Engineer: An exposed phenylalanine, with another on a neighbouring strand, marks this site on the UDP-N-acetylglucosamine 2-epimerase domain-containing protein from Helicobacter sp. MIT 05-5293.

The target is: MLLGGGSNKFCLVTLHRRENHEKIHELSAAIKELASRNPHTFFILPLHPNPNIRGVLQNTLKPLSNIILTESLNYIDLINVLKASHLVLTDSGGIQEEAPSFKVKVLVLRNFTERTAGLALGFSELVGNDKKHIVQRGHYFLNHPYILESQNPYGDGLASQRIYQHIKNFFRSNQ

The starting 71-residue minibinder is: MEETMREADELLMEVAKALYDDDDEELEELVERYEELVEKAKREGANPENPVLIVLLMLIKRILKSRAERR

Computed backbone of the complex, before any changes:
Amino acid sequence: MLLGGGSNKFCLVTLHRRENHEKIHELSAAIKELASRNPHTFFILPLHPNPNIRGVLQNTLKPLSNIILTESLNYIDLINVLKASHLVLTDSGGIQEEAPSFKVKVLVLRNFTERTAGLALGFSELVGNDKKHIVQRGHYFLNHPYILESQNPYGDGLASQRIYQHIKNFFRSNQ
Amino acid sequence: MEETMREADELLMEVAKALYDDDDEELEELVERYEELVEKAKREGANPENPVLIVLLMLIKRILKSRAERR
């Protein structure tokens, strides 16, 4: 059961690795199905600069009003989106390292990761690049509450928290 | 506060659609609505960590930057 009227969630989706570009059609279809099944979740997807990859993502995902296609995010915007996110789907090792500071679960779009500490502590889960598994696990975590309590195994997160504090101060000064 | 946050959700959907459609006239109107919404949210003591407000600010900043670069 959702917690009150403000039920919209955010899911960050990033695709950086060449191995996933070769499976872009299946991955695009997975994202489309996941978004269709979760209409109260906004999926934020920074588009890859490669025109062919961009085109597949745009064509497949255009009909869905809960998918926000953006240009590449700089670091500050990435941190803001991570803080806002309920779930992350990514093939990026950097995002696997940053998300634990915000207690956000990562579904890793690979069959392998060198970041094993996050797997062991439950911050991340390998889901590969198979549509059915991605949709099943993504839908589960978007509809079942979870709590991640461990400290970030890749650092104490103070740098990310300092950047976030600067963002909060910006809101206060931007009258 | 609940009304203001519903307006924020609606604005987010409209901004996302207008960005996808590259609808400059609609984006201009939405920036004005955002400014009014932020003023109202600040008066009501809205939580700056609210996810919808964070994402809206990110999107509006990118719209304004994009327009400045077109000059």
């Amino acid at each position: 059961m959702l917690l009150g009227g403000g039920s919209n969630k955010f899911c960050l989706v990033t695709l950086h690795r060449r191995e996933n570009h070769e499976k872009i059609h299946e991955l695009s279809a997975a994202i489309k199905e996941l978004a269709s099944r979760n209409p109260h979740t906004f999926f934020i997807l920074p588009l890859h600069p490669n025109p062919n990859i961009r085109g597949v993502l745009q064509n497949t995902l255009k009909p869905l009003s809960n998918i926000i296609l953006t240009e590449s995010l700089n670091y500050i915007d990435l941190i803001n989106v991570l803080k806002a996110s309920h779930l992350v789907l990514t093939d990026s090792g950097g995002i696997q390292e940053e998300a634990p500071s915000f207690k956000v679960k990562v579904l890793v779009l690979r069959n392998f990761t060198e970041r094993t500490a996050g797997l062991a502590l439950g911050f991340s889960e390998l889901v590969g690049n198979d549509k059915k598994h991605i949709v099943q696990r993504g839908h589960y975590f978007l509809n079942h509450p979870y709590i991640l309590e461990s400290q970030n195994p890749y650092g104490d997160g103070l740098a990310s928290q300092r950047i976030y504090q600067h963002i909060k101060n910006f809101f206060r000064s931007n009258q | 506060m609940e009304e203001t946050m519903r307006e924020a959700d609606e604005l987010l959907m409209e901004v996302a659609k207008a960005l996808y459609d590259d609808d400059d006239e609609e984006l201009e109107e939405l920036v004005e609505r955002y400014e009014e919404l932020v003023e109202k949210a600040k008066r009501e003591g809205a939580n700056p960590e609210n996810p919808v407000l964070i994402v809206l600010l990110m999107l509006i900043k990118r719209i304004l930057k994009s327009r400045a670069e077109r000059r």

How do they meet?

Analyst: Every structure and effect here comes from computational prediction, not measurement. The binder's first and third helices cover target Phe10, Phe42, Ile44 and Ile68, while binder Arg62 forms a salt bridge with target Asp77.

Engineer: What does V55W+L57A do? In the third helix, Val55 rests on target Phe10 and Ile44, and Leu57 on target Phe170.

Analyst: It is predicted to impair binding, and the mutant has no reliable placement. Tryptophan may be too bulky for the valine's space, but the two changes aren't separated.

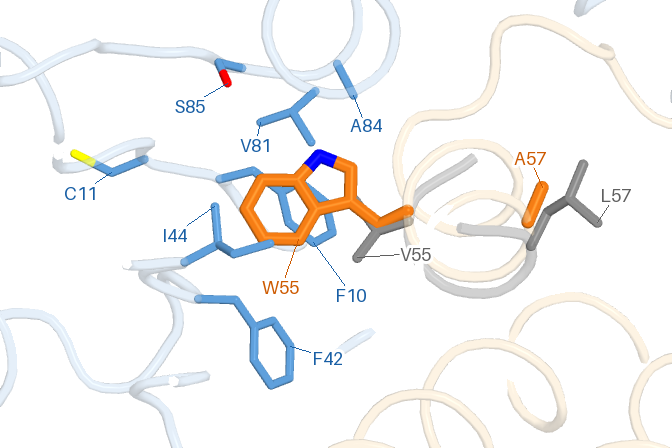
V55W+L57A near target Phe10, Phe42 and Ile44, with old side chains gray, new ones orange and target residues blue. Only one of the repeated predictions is pictured each time, with dashes for its possible hydrogen bonds; some don't hold up in repeat predictions, and the text doesn't count them.

Engineer: And P48I+P51W? Loop residue Pro48 touches target Phe171, while Pro51, in the third helix, meets target Phe10 and Ala84.

Analyst: The pair is predicted to destabilize the complex. Its position is too uncertain to read contacts. Crowding at position 51 or lost proline rigidity could be responsible.

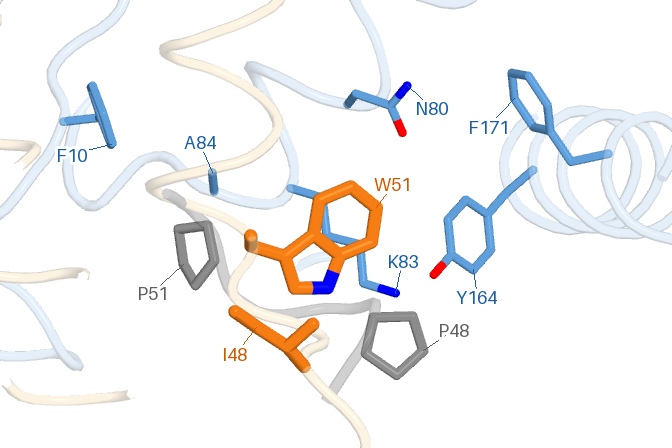
P48I+P51W with target Phe10, Ala84 and Phe171.

Engineer: How about M58V+K61R, in the third helix? Met58 lies against target Asp77, which Lys61 only grazes.

Analyst: This is predicted to improve binding and becomes the current lead. Val58 touches target Asp77 and Val81, and Arg61 forms a salt bridge with that aspartate. The binder shifts, parting Leu57 from target Phe170 and Arg62 from the backbone of target Ser72. Compact packing or charge pairing might explain the gain.

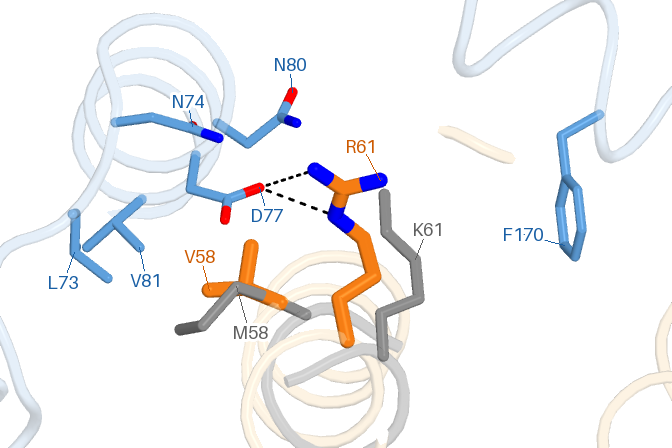
M58V+K61R beside target Asp77, Asn80 and Val81.

Engineer: Binder Tyr34, in the second helix, has no lasting target contact. What about Y34E?

Analyst: It is predicted to destabilize the complex. Glutamate makes no lasting contact either, though binder Leu57 regains target Phe170. The contacts don't explain the loss; perhaps tyrosine supports the binder's fold.

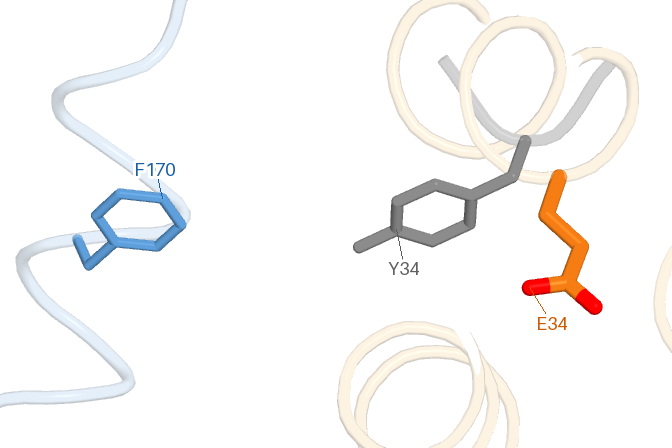
Y34E with target Phe170.

Engineer: What of Y20W+G45Y? Tyr20, in the first helix, touches target Lys62 and Pro63, while loop residue Gly45 has no regular partner.

Analyst: Together they are predicted to impair binding. Trp20 spreads over target Gln58, Leu61, Lys62 and Leu69, and Tyr45 stays unengaged. Touching more residues need not make a better design.

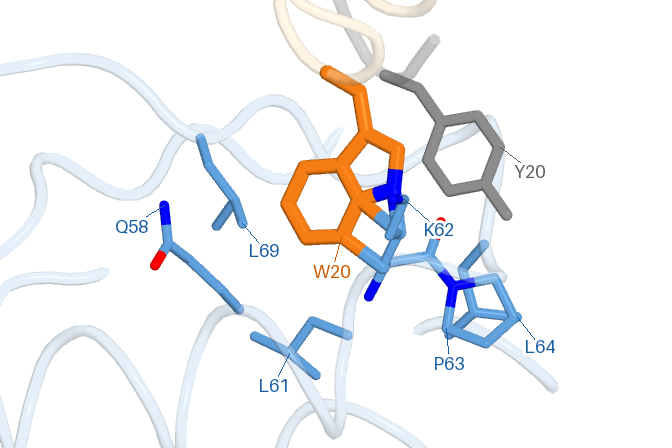
Y20W among target Gln58, Leu61, Lys62 and Leu69.

Engineer: And G45Y alone, at that unengaged glycine?

Analyst: That is also predicted to impair binding, so the previous loss can't be pinned on tryptophan. Tyr45 finds no partner, and binder Val55 loses target Ile44. The loop may need a backbone shape that glycine adopts more easily.

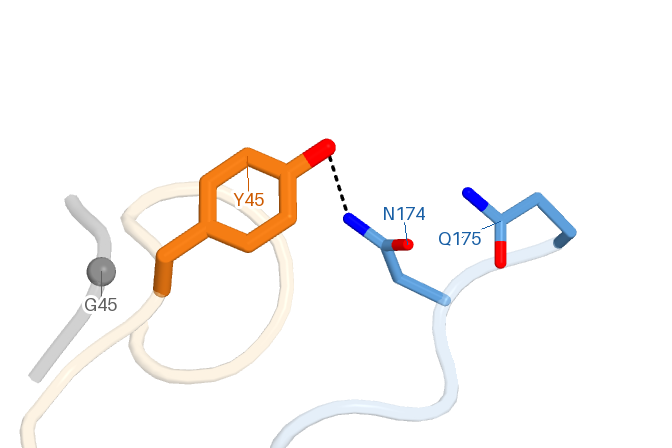
G45Y with target Asn174 and Gln175.

Engineer: Binder Arg61 pairs with target Asp77. What happens with R61P?

Analyst: Proline is predicted to destabilize the complex. Position 61 loses its contact, although binder Arg62 picks up target Asp77 and binder Leu57 regains target Phe170. Proline removes the charge and, lacking a backbone amide hydrogen, probably disturbs the helix.

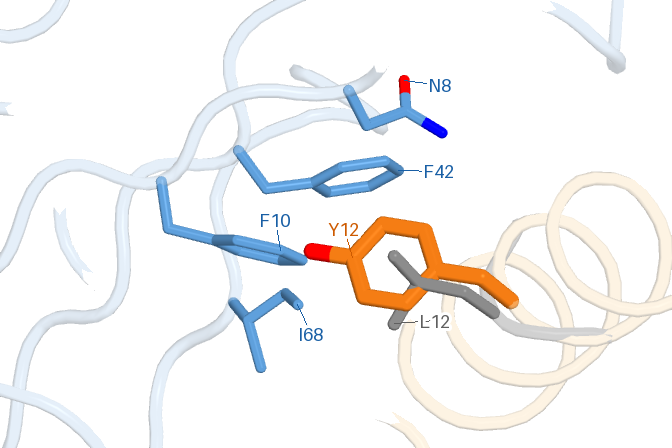
L12Y, laid onto the earlier design's pose, with target Phe10, Phe42 and Ile68.

Engineer: That leaves L12Y+K42I+P51L, which comes just before R61P, on the same lead. Leu12, in the first helix, covers target Phe10 and Phe42, Pro51 meets target Phe10 and Ala84, and Lys42 has no persistent contact.

Analyst: That mutant is predicted to impair binding severely, and no dependable arrangement emerges. Larger residues may crowd target Phe10, though no change is isolated. Its predicted loss exceeds that of R61P, and neither is kept.

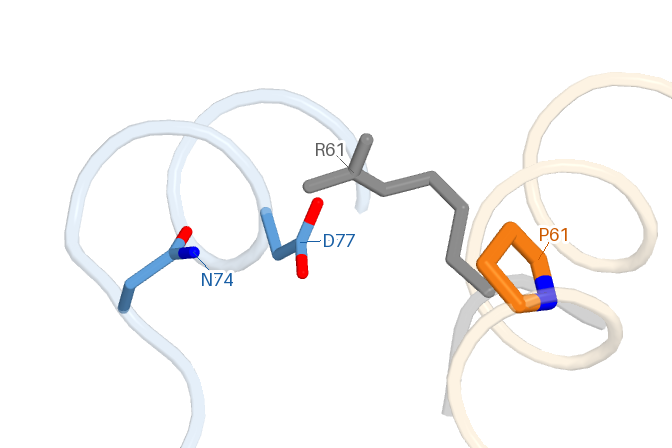
R61P beside target Asn74 and Asp77.

Engineer: Back at binder Tyr20, against target Lys62 and Pro63, what does Y20K do?

Analyst: Lysine is predicted to stabilize the complex and joins the current lead. It still leans on target Lys62, and now hydrogen-bonds to the backbones of target Lys62, Leu64 and Ile67. Its own backbone also bonds to Lys62. The flexible side chain probably brings its amino group into a cluster of carbonyl oxygens.

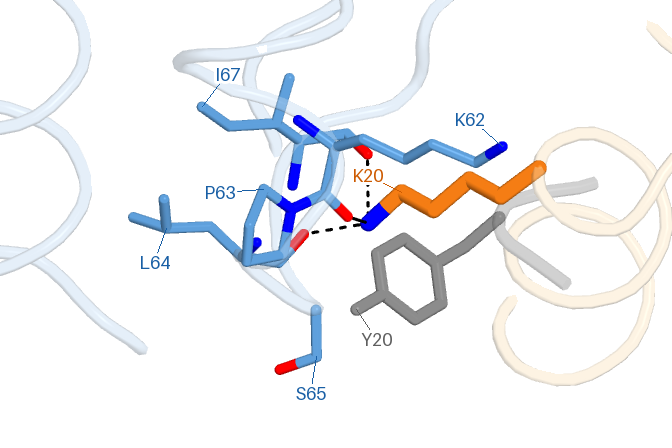
Y20K with target Lys62, Leu64 and Ile67.

Engineer: Binder Val52 sits on target Phe10, early in the third helix. How does V52P fare?

Analyst: It is predicted to impair binding. Pro52 keeps that contact and binder Asp9 gains target Asn8, but binder Val55 loses target Ile44. Proline may alter how the helix seats.

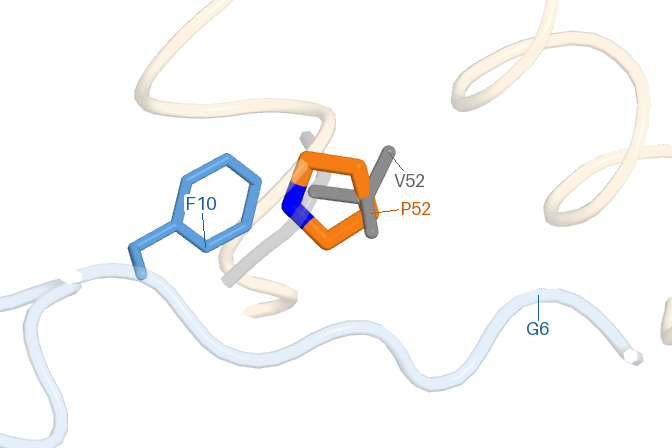
V52P near target Gly6 and Phe10.

Engineer: And K20D, replacing the lysine bonded to the backbones of target Lys62, Leu64 and Ile67?

Analyst: Aspartate is predicted to destabilize the complex. It touches target Lys62, but the hydrogen bonds disappear. A short, negative side chain cannot donate to carbonyls, which likely explains the loss.

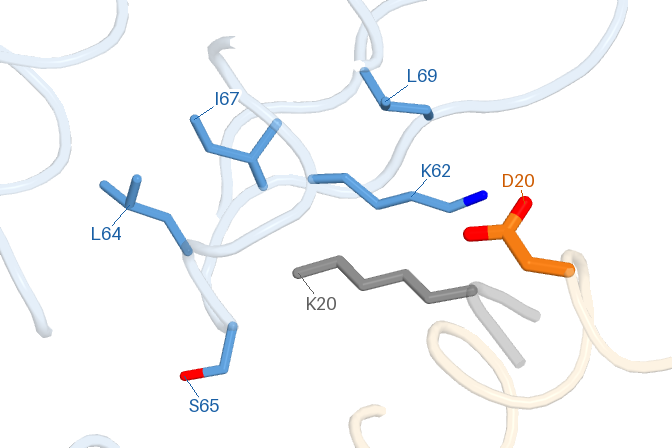
K20D with target Lys62, Leu64 and Ile67.

Engineer: What about reverting the arginine paired with target Asp77, through R61K?

Analyst: Predicted binding is essentially unchanged, and the current lead keeps arginine. Lysine forms the same salt bridge, so either positive residue seems to serve. That suggests M58V mattered more in the earlier pair.

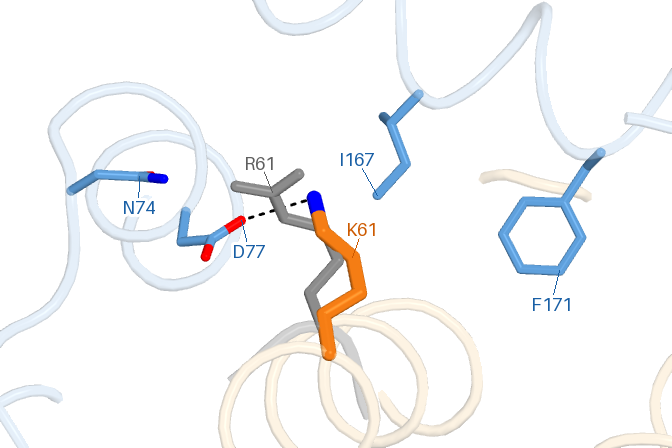
R61K beside target Asn74 and Asp77.

Engineer: Neither binder Asn50, in a loop, nor Leu57 now holds a target contact. What does N50E+L57R give?

Analyst: It is predicted to improve binding, and both changes carry forward. Glu50 only brushes target Leu3, and Arg57 scarcely reaches target Lys168. Such faint contacts leave the gain unexplained.

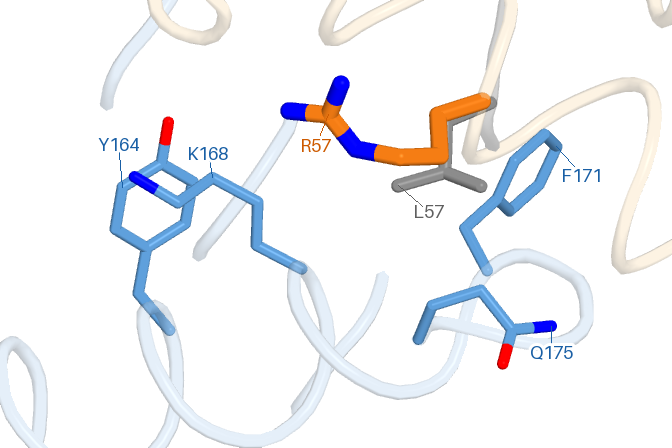
L57R near target Tyr164, Lys168 and Phe171.

Engineer: How about A46M+E49D+L59Y? In the loop, Ala46 has no steady partner and Glu49 pairs with target Lys168. Leu59, in the third helix, rests on target Ile68.

Analyst: This mutant is predicted to destabilize the complex greatly. Met46 stays unengaged, Asp49 pairs with target Lys83, and Tyr59 meets target Ile44, Ile68, Thr70 and Leu73. Binder Arg62 gains a bond to the backbone of target Glu71, while the backbone of binder Lys20 loses target Lys62. Tyrosine may fit poorly, but any of the changes could contribute.

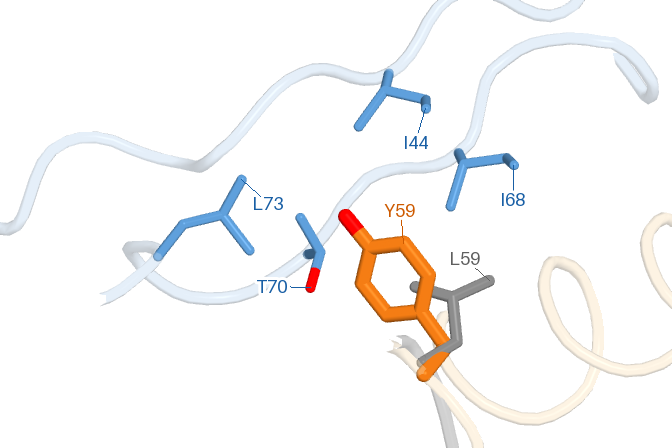
L59Y among target Ile44, Ile68, Thr70 and Leu73.

Engineer: And D9A+M13R+L19M, along the first helix? Asp9 hydrogen-bonds to target Asn8, Met13 lies on target Phe42, and Leu19 skims target Leu69.

Analyst: The combination is predicted to stabilize the complex and becomes the current lead. Ala9 and Arg13 both touch target Phe42, Arg13 hydrogen-bonds to target Ser65 and the Pro39 backbone, and Met19 meets target Thr70. As the binder shifts, Val58 trades target Val81 for Asn80, and Arg62 bonds to the backbone of target Glu71. Arginine plausibly preserves methionine's packing while adding a polar tip, though the credit belongs to the set.

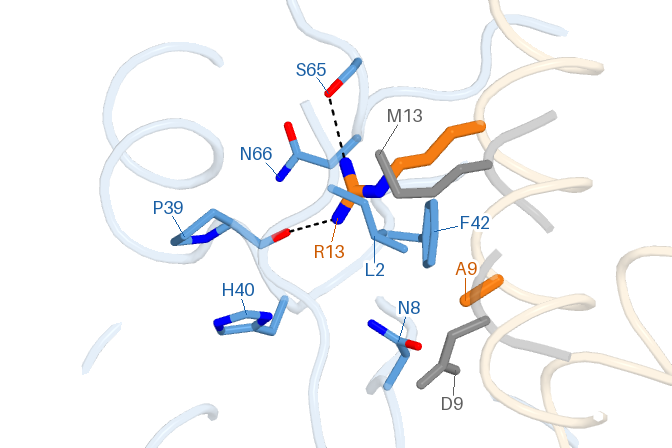
D9A+M13R with target Asn8, Pro39, Phe42 and Ser65.

Engineer: What about K20D+L59H? Lys20 bonds to the target backbone and touches target Lys62 and Leu69, while Leu59 contacts target Ile68.

Analyst: It is predicted to impair binding sharply. The binder moves, Asp20 has no lasting contact, and His59 leaves target Ile68 to touch and hydrogen-bond with Thr70. Binder Arg13 also settles against target Ser65. K20D alone is unfavorable in an earlier lead, and a polar histidine on the hydrophobic patch may add to the cost.

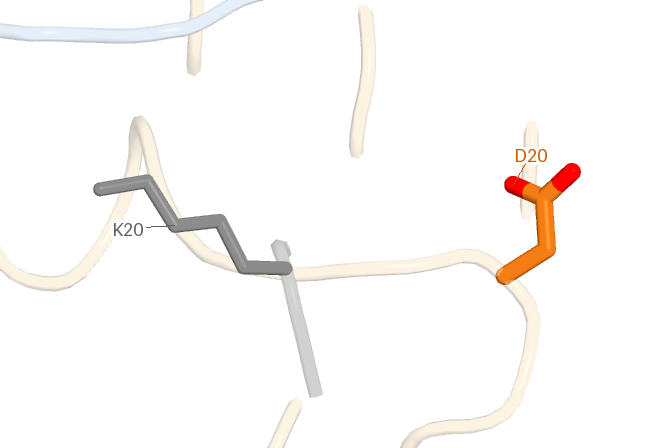
K20D, with the old binder laid onto the new pose.

Engineer: Which design comes out best overall?

Analyst: The one carrying D9A+M13R+L19M+Y20K+N50E+L57R+M58V+K61R. It is predicted to improve binding greatly over the start, with a confidently modelled interface.

Its sequence is: MEETMREAAELLREVAKAMKDDDDEELEELVERYEELVEKAKREGANPEEPVLIVLRVLIRRILKSRAERR

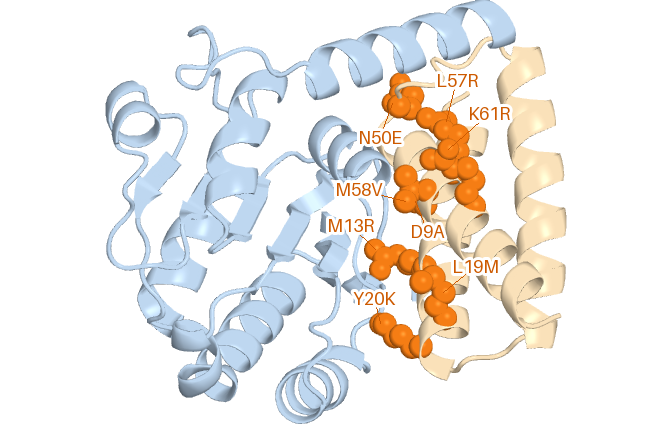
The final complex, with the target pale blue, the binder pale orange and side chains that differ from the start as orange spheres.

Engineer: So what does this target want from a binder?

Analyst: The predictions favor small to medium nonpolar residues over target Phe10, Phe42, Ile44 and Ile68, supplied by binder Ala9, Leu12, Ala16, Pro51, Val52, Val55 and Leu59. Binder Ile54 and Val58 extend that packing toward target Asn80.

Around this core, they favor positive side chains that donate hydrogen bonds. Binder Lys20, facing target backbone carbonyls, is the clearest case. Arg62 and either arginine or lysine at binder position 61 pair with target Asp77, and binder Arg13 has support as part of a group.

They disfavor aspartate at binder position 20, proline at 52 or 61, glutamate at 34 and tyrosine at 45. Larger residues at 12, 51 and 55, and tyrosine or histidine at 59, also look risky, though that evidence comes only from combined changes.